Substitutions in a nanobody designed against Apiospora chloroperoxidase

The target was chloroperoxidase from Apiospora: MQYGIQDYIAFDTGLHAYLPHDGKNIDVTITKKALADALNIDEELGQFLFDNAITTNPVPNATAYSLKDLSNHNVLEHDASFSRQDAYFGPQDIFNRTIFAETQSYWHGPIINVTMAAAARQARIRTSNATNPQFSLSDLGSGFSLGEAAAYLIILGDRGSHTARRNVVEYLFENEKLPTELGWQRPQPVVTFDELRDVLDRIYNETDPDIRKLARRGMHG

The starting nanobody, numbered sequentially like the target, was: QVQLVESGGGLVQTGDSLRLSCAASGRLVRYYDLGWFRQAPGKERELVAAIRAGSGKTYYADFAKGRFTISRDNAKNMLYLRMSSLKPEDTAVYYCAAFGLPSPGYTPEEADYWGQGTQVTVSS

In silico complex, binder last:
Amino acid sequence: MQYGIQDYIAFDTGLHAYLPHDGKNIDVTITKKALADALNIDEELGQFLFDNAITTNPVPNATAYSLKDLSNHNVLEHDASFSRQDAYFGPQDIFNRTIFAETQSYWHGPIINVTMAAAARQARIRTSNATNPQFSLSDLGSGFSLGEAAAYLIILGDRGSHTARRNVVEYLFENEKLPTELGWQRPQPVVTFDELRDVLDRIYNETDPDIRKLARRGMHG
Amino acid sequence: QVQLVESGGGLVQTGDSLRLSCAASGRLVRYYDLGWFRQAPGKERELVAAIRAGSGKTYYADFAKGRFTISRDNAKNMLYLRMSSLKPEDTAVYYCAAFGLPSPGYTPEEADYWGQGTQVTVSS
Repeated sequence: MQYGIQDYIAFDTGLHAYLPHDGKNIDVTITKKALADALNIDEELGQFLFDNAITTNPVPNATAYSLKDLSNHNVLEHDASFSRQDAYFGPQDIFNRTIFAETQSYWHGPIINVTMAAAARQARIRTSNATNPQFSLSDLGSGFSLGEAAAYLIILGDRGSHTARRNVVEYLFENEKLPTELGWQRPQPVVTFDELRDVLDRIYNETDPDIRKLARRGMHG
Repeated sequence: QVQLVESGGGLVQTGDSLRLSCAASGRLVRYYDLGWFRQAPGKERELVAAIRAGSGKTYYADFAKGRFTISRDNAKNMLYLRMSSLKPEDTAVYYCAAFGLPSPGYTPEEADYWGQGTQVTVSS
């Protein structure tokens, strides 16, 4: 989720006009409205994203979270980010050019498709597993990793083909801003949880079996 | 954690109907897809039907289409399987299962949680 919120949805910078400016006291109503207004996210997906985000606030029965809460390691934040280093190596809440360069190396040509999104994701998982002695990726973290890849194809791309212009996707990651300067417009029709589910399943189906099993072994908690 | 408890199994006659229930509980259980599997003696566990969280989109094995109906009550956190026109070949232990993301095939390997199962026996 924190990638779906922080990186692809530009939750910190792209949505700040819709969020409290101090990044605090973000409740279900604020979350859903920000996602709907900025990205045309449906009620169900908006509620799902809130229900996961609230788990990052350690206060029992909390009804709001802060943007800082979303950075808590291994609650929703996870290893093998597309653009940020694993927490083991240092700050995981800022853009990292070296990490992103690996992701970009699997985006061949001007158009990113499902195959390339799957390749980039699994490369990041392989590199993190090989280099991070504390690497972990739970089933929840794996699901968000898949969802984050599906999100940039759906939110930034063509809904009929589920492909996206590479430069538009790069703009979002590199600037943490919605790429309106490049002609991107709020998605139409509404972005549904079912479409996200369908595309992330396609990304999973193009993921190598050894990577699928690796994520499952990370589910011990 | 998700816990699943099946009930409603029993001995019935060919042609009868039966409703299985599964009580699902746990944090964020509403976001898990739920499904029914069955396992006859000496056979592998096989999907009967699944229902997607939220939208309620349903999926059925070929043998279940037209005879079985999966449904979900989110207010009660209950999953149901209504079985009609039961045949002796439907005799099996029936299991409730829960799936996180991803679950493109609803295979036994994709299930994160299982119930203990309930026996259904269909006599001639």

All structures and effects on binding described here were computed, not measured.

The first mutant carried tryptophan in place of Asp112 in the binder's CDR3, and predicted binding was improved. The aspartate had formed a salt bridge with target Arg216 but lay near the like-charged target Asp139. Tryptophan gave up both interactions and rested against target Asp139 and Met219, suggesting that added surface contact could outweigh an ion pair. This mutant became the working design.

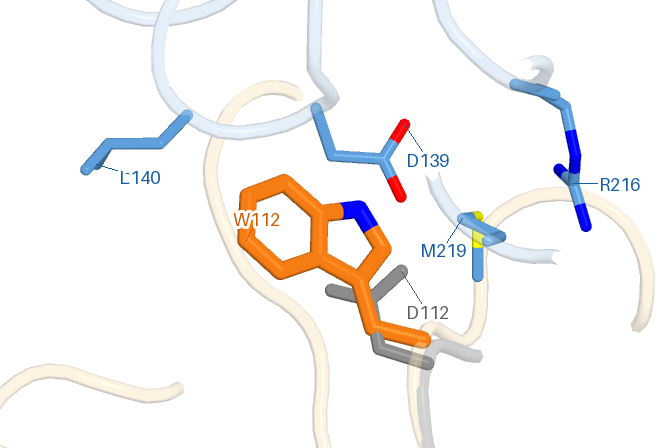
Tryptophan (orange) in place of Asp112 (gray), with target Asp139, Arg216 and Met219 in blue. The close-ups each come from a single predicted structure, whose polar contacts are dashed; the discussion ignores those that don't recur across predictions.

Asparagine in place of Leu28 in CDR1, together with glycine in place of Pro102 in CDR3, came out ahead in the prediction. Leucine had only grazed target Asp51, whereas asparagine hydrogen-bonded to its backbone. Glycine surrendered most of the proline's contact with target Leu146 and Tyr204, but neighboring binder Leu101 settled against target Gly143 and Phe193. Binder Arg30 gained a salt bridge to target Asp51, and binder Ser55 lost its hydrogen bond to target Asp194. Neither substitution could be credited alone, and both were kept.

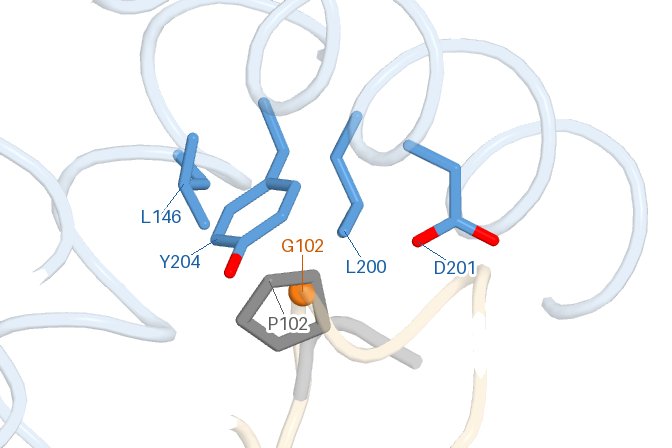
Glycine in place of Pro102, with target Leu146, Leu200, Asp201 and Tyr204.

With tyrosine in place of Arg52 in CDR2, predicted binding was reduced. Arginine had lain along target Arg197, despite their shared charge, and formed a salt bridge with target Asp198. The neutral ring lost that bridge and scarcely reached Arg197, which probably cost more than any relief from repulsion returned.

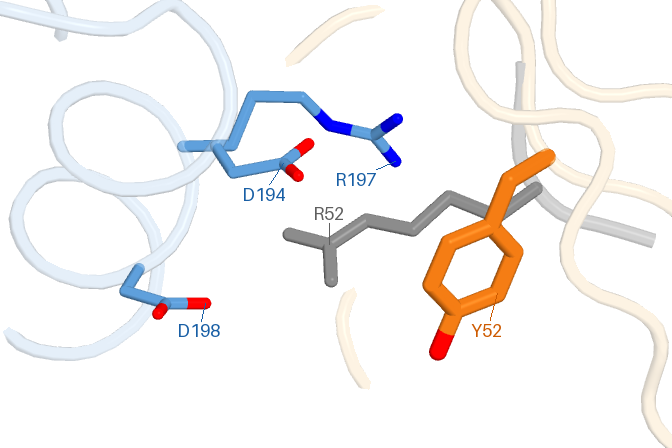
Tyrosine in place of Arg52, with target Asp194, Arg197 and Asp198.

A CDR3 mutant with lysine in place of Leu101 and alanine in place of Gly102 was expected to be a far weaker binder. Lysine retained contact with target Gly143 but not with the hydrophobic Phe193 and Leu200, while alanine met target Tyr204. New hydrogen bonds to target Arg197 and Asp194 did not compensate. A charge at a nonpolar site was a plausible cause, although the two substitutions were not separated.

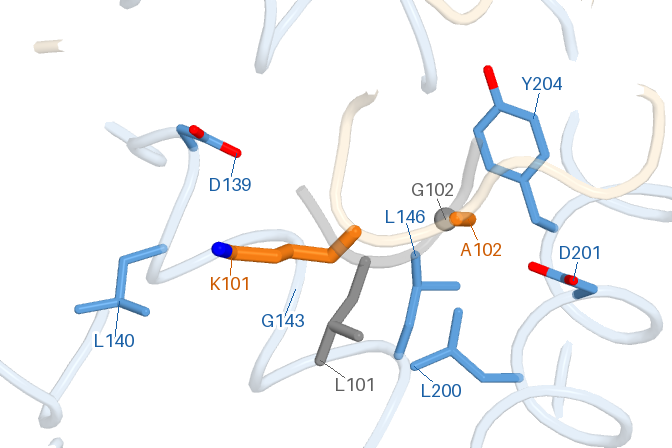
Lysine and alanine in place of Leu101 and Gly102, with target Gly143, Leu146, Leu200 and Tyr204.

Glutamate in place of Trp112 left predicted binding essentially unchanged. In the working design, tryptophan touched target Ser138, Asp139, Ser142 and Arg216. Glutamate kept only the like-charged Asp139, and binder Arg30 lost its salt bridge. The contacts did not explain this tolerance, but it argued against charge removal as the reason tryptophan had beaten aspartate. Tryptophan was retained.

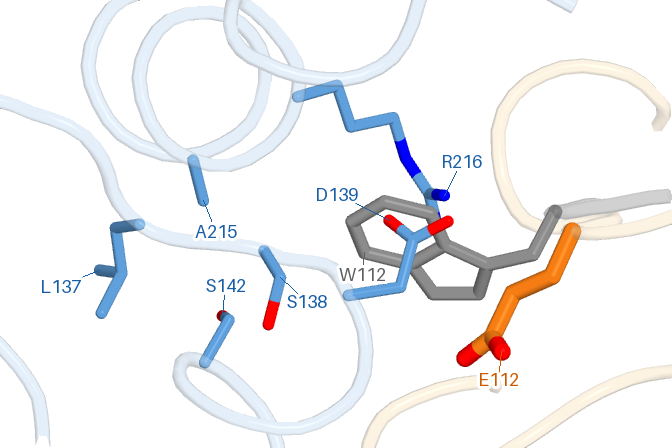
Glutamate in place of Trp112, with target Ser138, Asp139, Ser142 and Arg216.

The mutant with aspartate in place of Glu110 in CDR3 came out about level with the working design in the prediction. The shorter acid preserved the contact with target Tyr204 and the hydrogen bond from its own backbone to target Arg216. An added hydrogen bond to Tyr204 brought no evident benefit, and glutamate stayed.

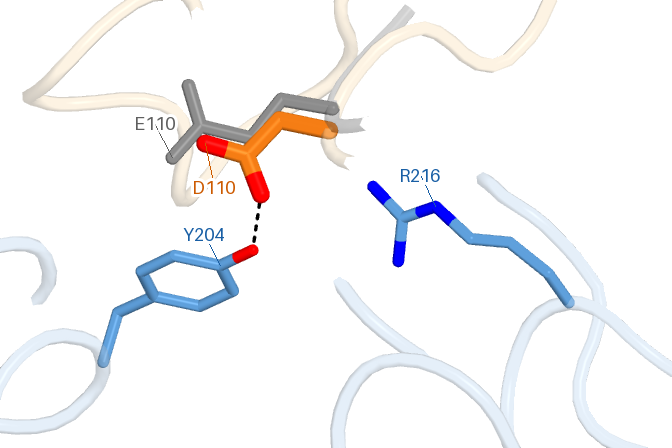
Aspartate in place of Glu110, with target Tyr204 and Arg216.

Isoleucine in place of Leu101 underperformed in silico. It still met target Gly143 and Leu200 but no longer reached Phe193, and a restored hydrogen bond from binder Ser55 to target Asp194 did not offset the loss. Because the two side chains are similarly hydrophobic but branch at different carbons, shape appeared to matter here.

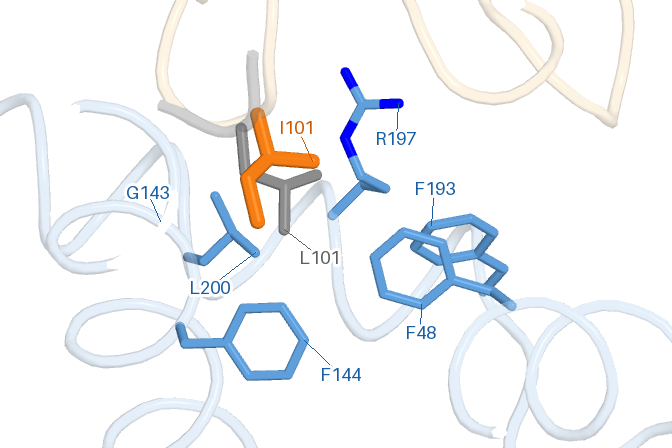
Isoleucine in place of Leu101, with target Gly143, Phe193 and Leu200.

Phenylalanine in place of Tyr31 in CDR1, combined with glutamine in place of Arg52, came out far behind in the prediction. Lacking the hydroxyl, the ring lost hydrogen bonds to target Asp51 and the Phe48 backbone, and lay against target Glu44, Phe48 and Phe193. Glutamine lost the salt bridge to target Asp198 and most contact with Arg197. Binder Asn28, Arg30 and Leu101 also lost interactions, and the effect could not be assigned to either substitution.

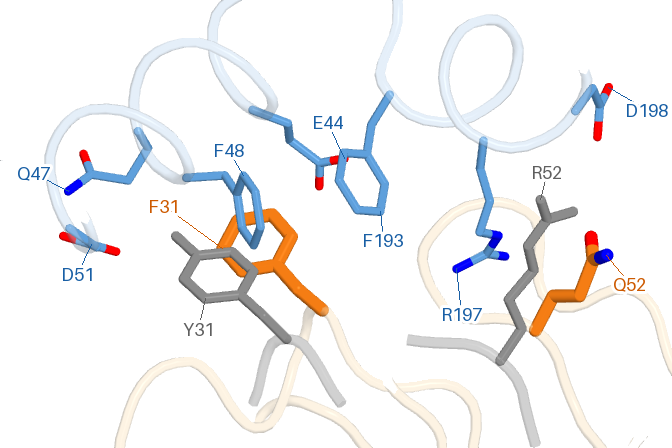
Phenylalanine and glutamine in place of Tyr31 and Arg52, with target Phe48, Asp51, Arg197 and Asp198.

With proline in place of Ala53 in CDR2, the nanobody was expected to be a stronger binder. Alanine had only brushed target Arg197, whereas the proline ring sat against it and may also have stiffened the loop. Binder Tyr31 gained contact with target Gln47 and Phe193, and binder Asn28 moved its hydrogen bond from target Asp51 to Asn52. Proline joined the working design.

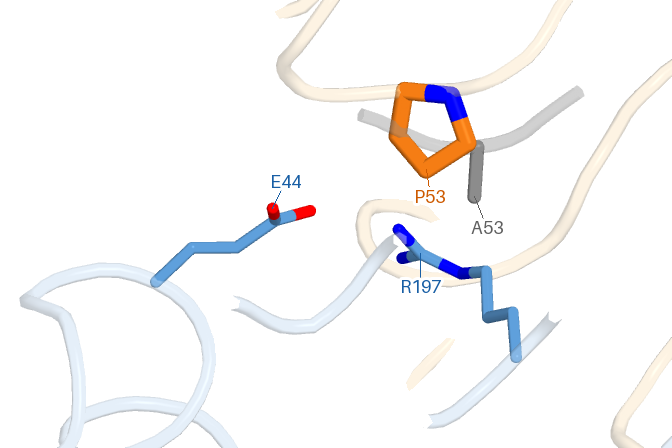
Proline in place of Ala53, with target Glu44 and Arg197.

Predicted binding was reduced by threonine in place of Asn28. Asparagine had touched target Phe48 and hydrogen-bonded to target Asn52, while threonine made only glancing contact with target Asp51 and Asn52. Its shorter, branched side chain presumably lacked the amide's reach.

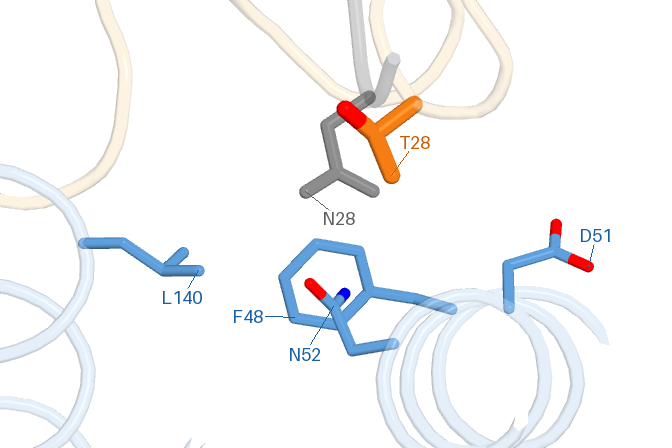
Threonine in place of Asn28, with target Phe48, Asp51 and Asn52.

Valine in place of Pro104 in CDR3 came out behind in the prediction. Proline had spanned Asp201, Tyr204 and Asn205 on a target helix, and valine lost Asp201. Binder Tyr31 and Pro53 also lost interactions with target Arg197, although the backbone of binder Gly100 gained one. Proline may therefore have helped hold the loops in position.

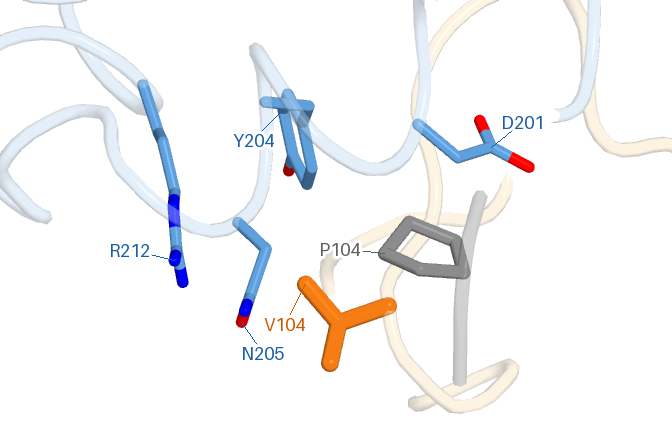
Valine in place of Pro104, with target Asp201, Tyr204 and Asn205.

When phenylalanine was placed alone at Tyr31, predicted binding was about the same. The hydrogen bond to target Asp51 disappeared, but the ring stayed against target Glu44, Gln47, Phe48 and Phe193, and its backbone still bonded to target Arg197. Binder Arg27 gained a hydrogen bond to the Asp51 backbone. The ring thus seemed more important than the hydroxyl in this background. Tyrosine was retained.

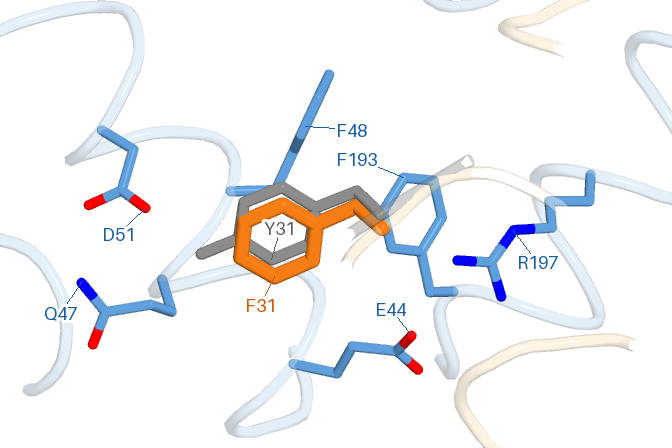
Phenylalanine in place of Tyr31, with target Glu44, Gln47, Phe48, Asp51 and Phe193.

Arginine in place of Gly102 underperformed by a wide margin in silico. It made closer contact than glycine with target Leu146 and Tyr204, hydrogen-bonding to the latter, but brought its charge near target Arg216. Meanwhile, binder Leu101 traded target Phe193 and Leu200 for Phe48, and binder Pro104 lost target Asp201. The bulky side chain probably displaced its neighbors, with repulsion perhaps adding to the cost.

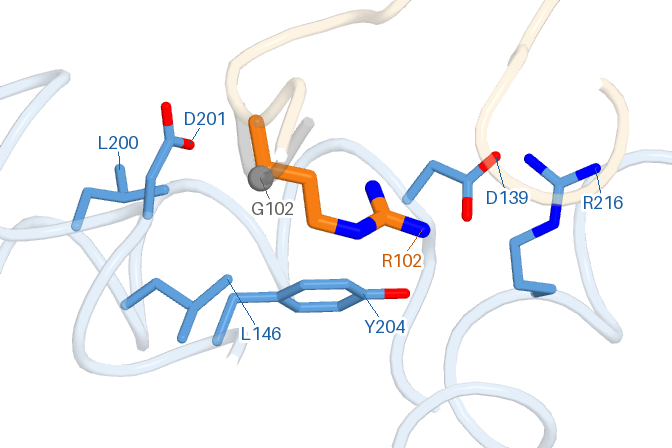
Arginine in place of Gly102, with target Leu146, Tyr204 and Arg216.

A mutant pairing phenylalanine in place of Tyr31 with alanine in place of Gly102 was expected to be a weaker binder. The ring kept its contacts apart from the hydrogen bond to target Asp51. Alanine pressed against target Tyr204, and binder Leu101 again shifted from target Phe193 to Phe48. Since phenylalanine alone had been tolerated, alanine was the likely cause, suggesting that even a methyl group disturbed this loop.

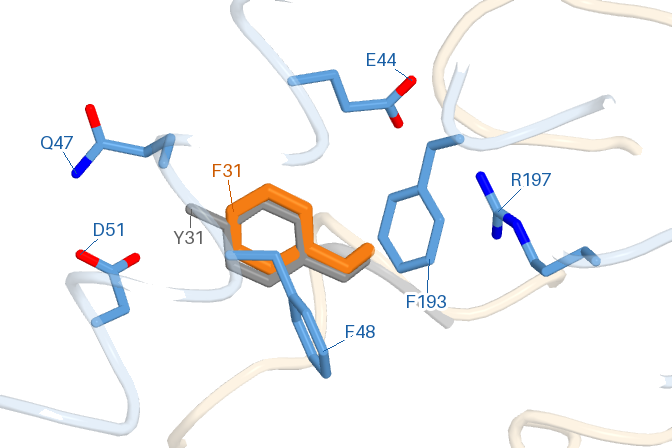
Phenylalanine in place of Tyr31 in the double mutant, with target Phe48, Asp51 and Phe193.

With arginine in place of Ser55 in CDR2, predicted binding was reduced. A salt bridge replaced serine's hydrogen bond to target Asp194, but binder Asn28 lost its bond to target Asn52, and binder Tyr31 lost its interactions with target Phe193 and Arg197. Accommodating the longer side chain may have shifted CDR1.

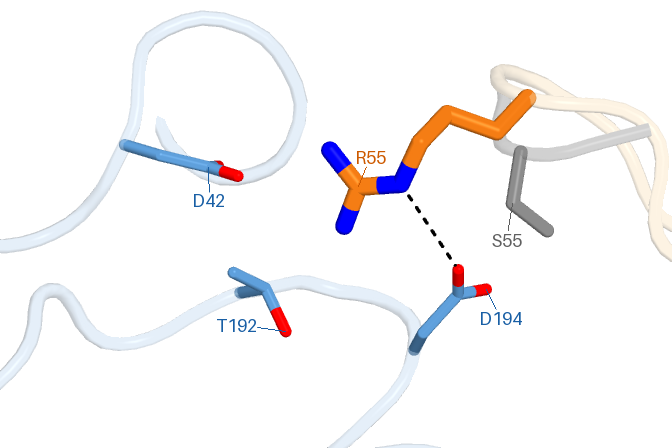
Arginine in place of Ser55, with target Asp42, Thr192 and Asp194.

The best design overall carried Asn28, Pro53, Gly102 and Trp112, and was expected to be a far stronger binder than the starting nanobody, with a confidently predicted interface. Its sequence was: QVQLVESGGGLVQTGDSLRLSCAASGRNVRYYDLGWFRQAPGKERELVAAIRPGSGKTYYADFAKGRFTISRDNAKNMLYLRMSSLKPEDTAVYYCAAFGLGSPGYTPEEAWYWGQGTQVTVSS

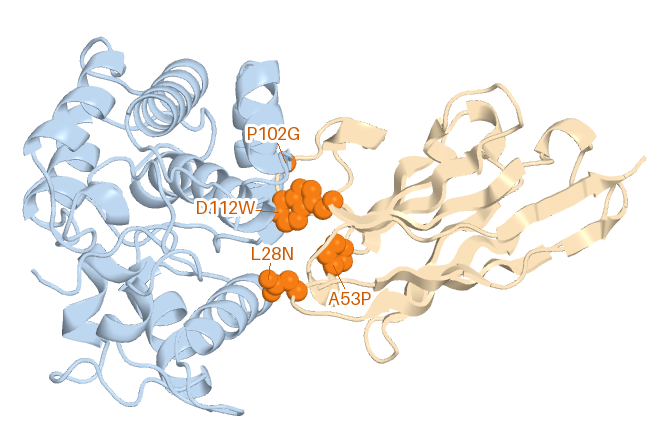
The final complex, with the target pale blue, the binder pale orange and side chains differing from the start as orange spheres.

Taken together, the predictions favored a binder that covered the target's nonpolar helical surface with an aromatic ring at position 31, against target Phe48 and Phe193, and leucine at 101, against target Gly143, Phe193 and Leu200. Glycine at 102 and proline at 104 appeared to support that fit. Around target Arg197 and its acidic neighbors, the preferred binder residues were arginine at 52, proline at 53 and a small serine at 55, alongside Asp33, whose salt bridge to Arg197 was never varied. Position 28 favored asparagine over threonine, position 112 favored tryptophan over aspartate while tolerating glutamate, and either acid served at 110. The predictions disfavored isoleucine and probably charge at 101, added bulk at 102, and loss of the salt bridge at 52. New local contacts were generally a poor trade when they drew binder Tyr31 or Leu101 away from target Phe193.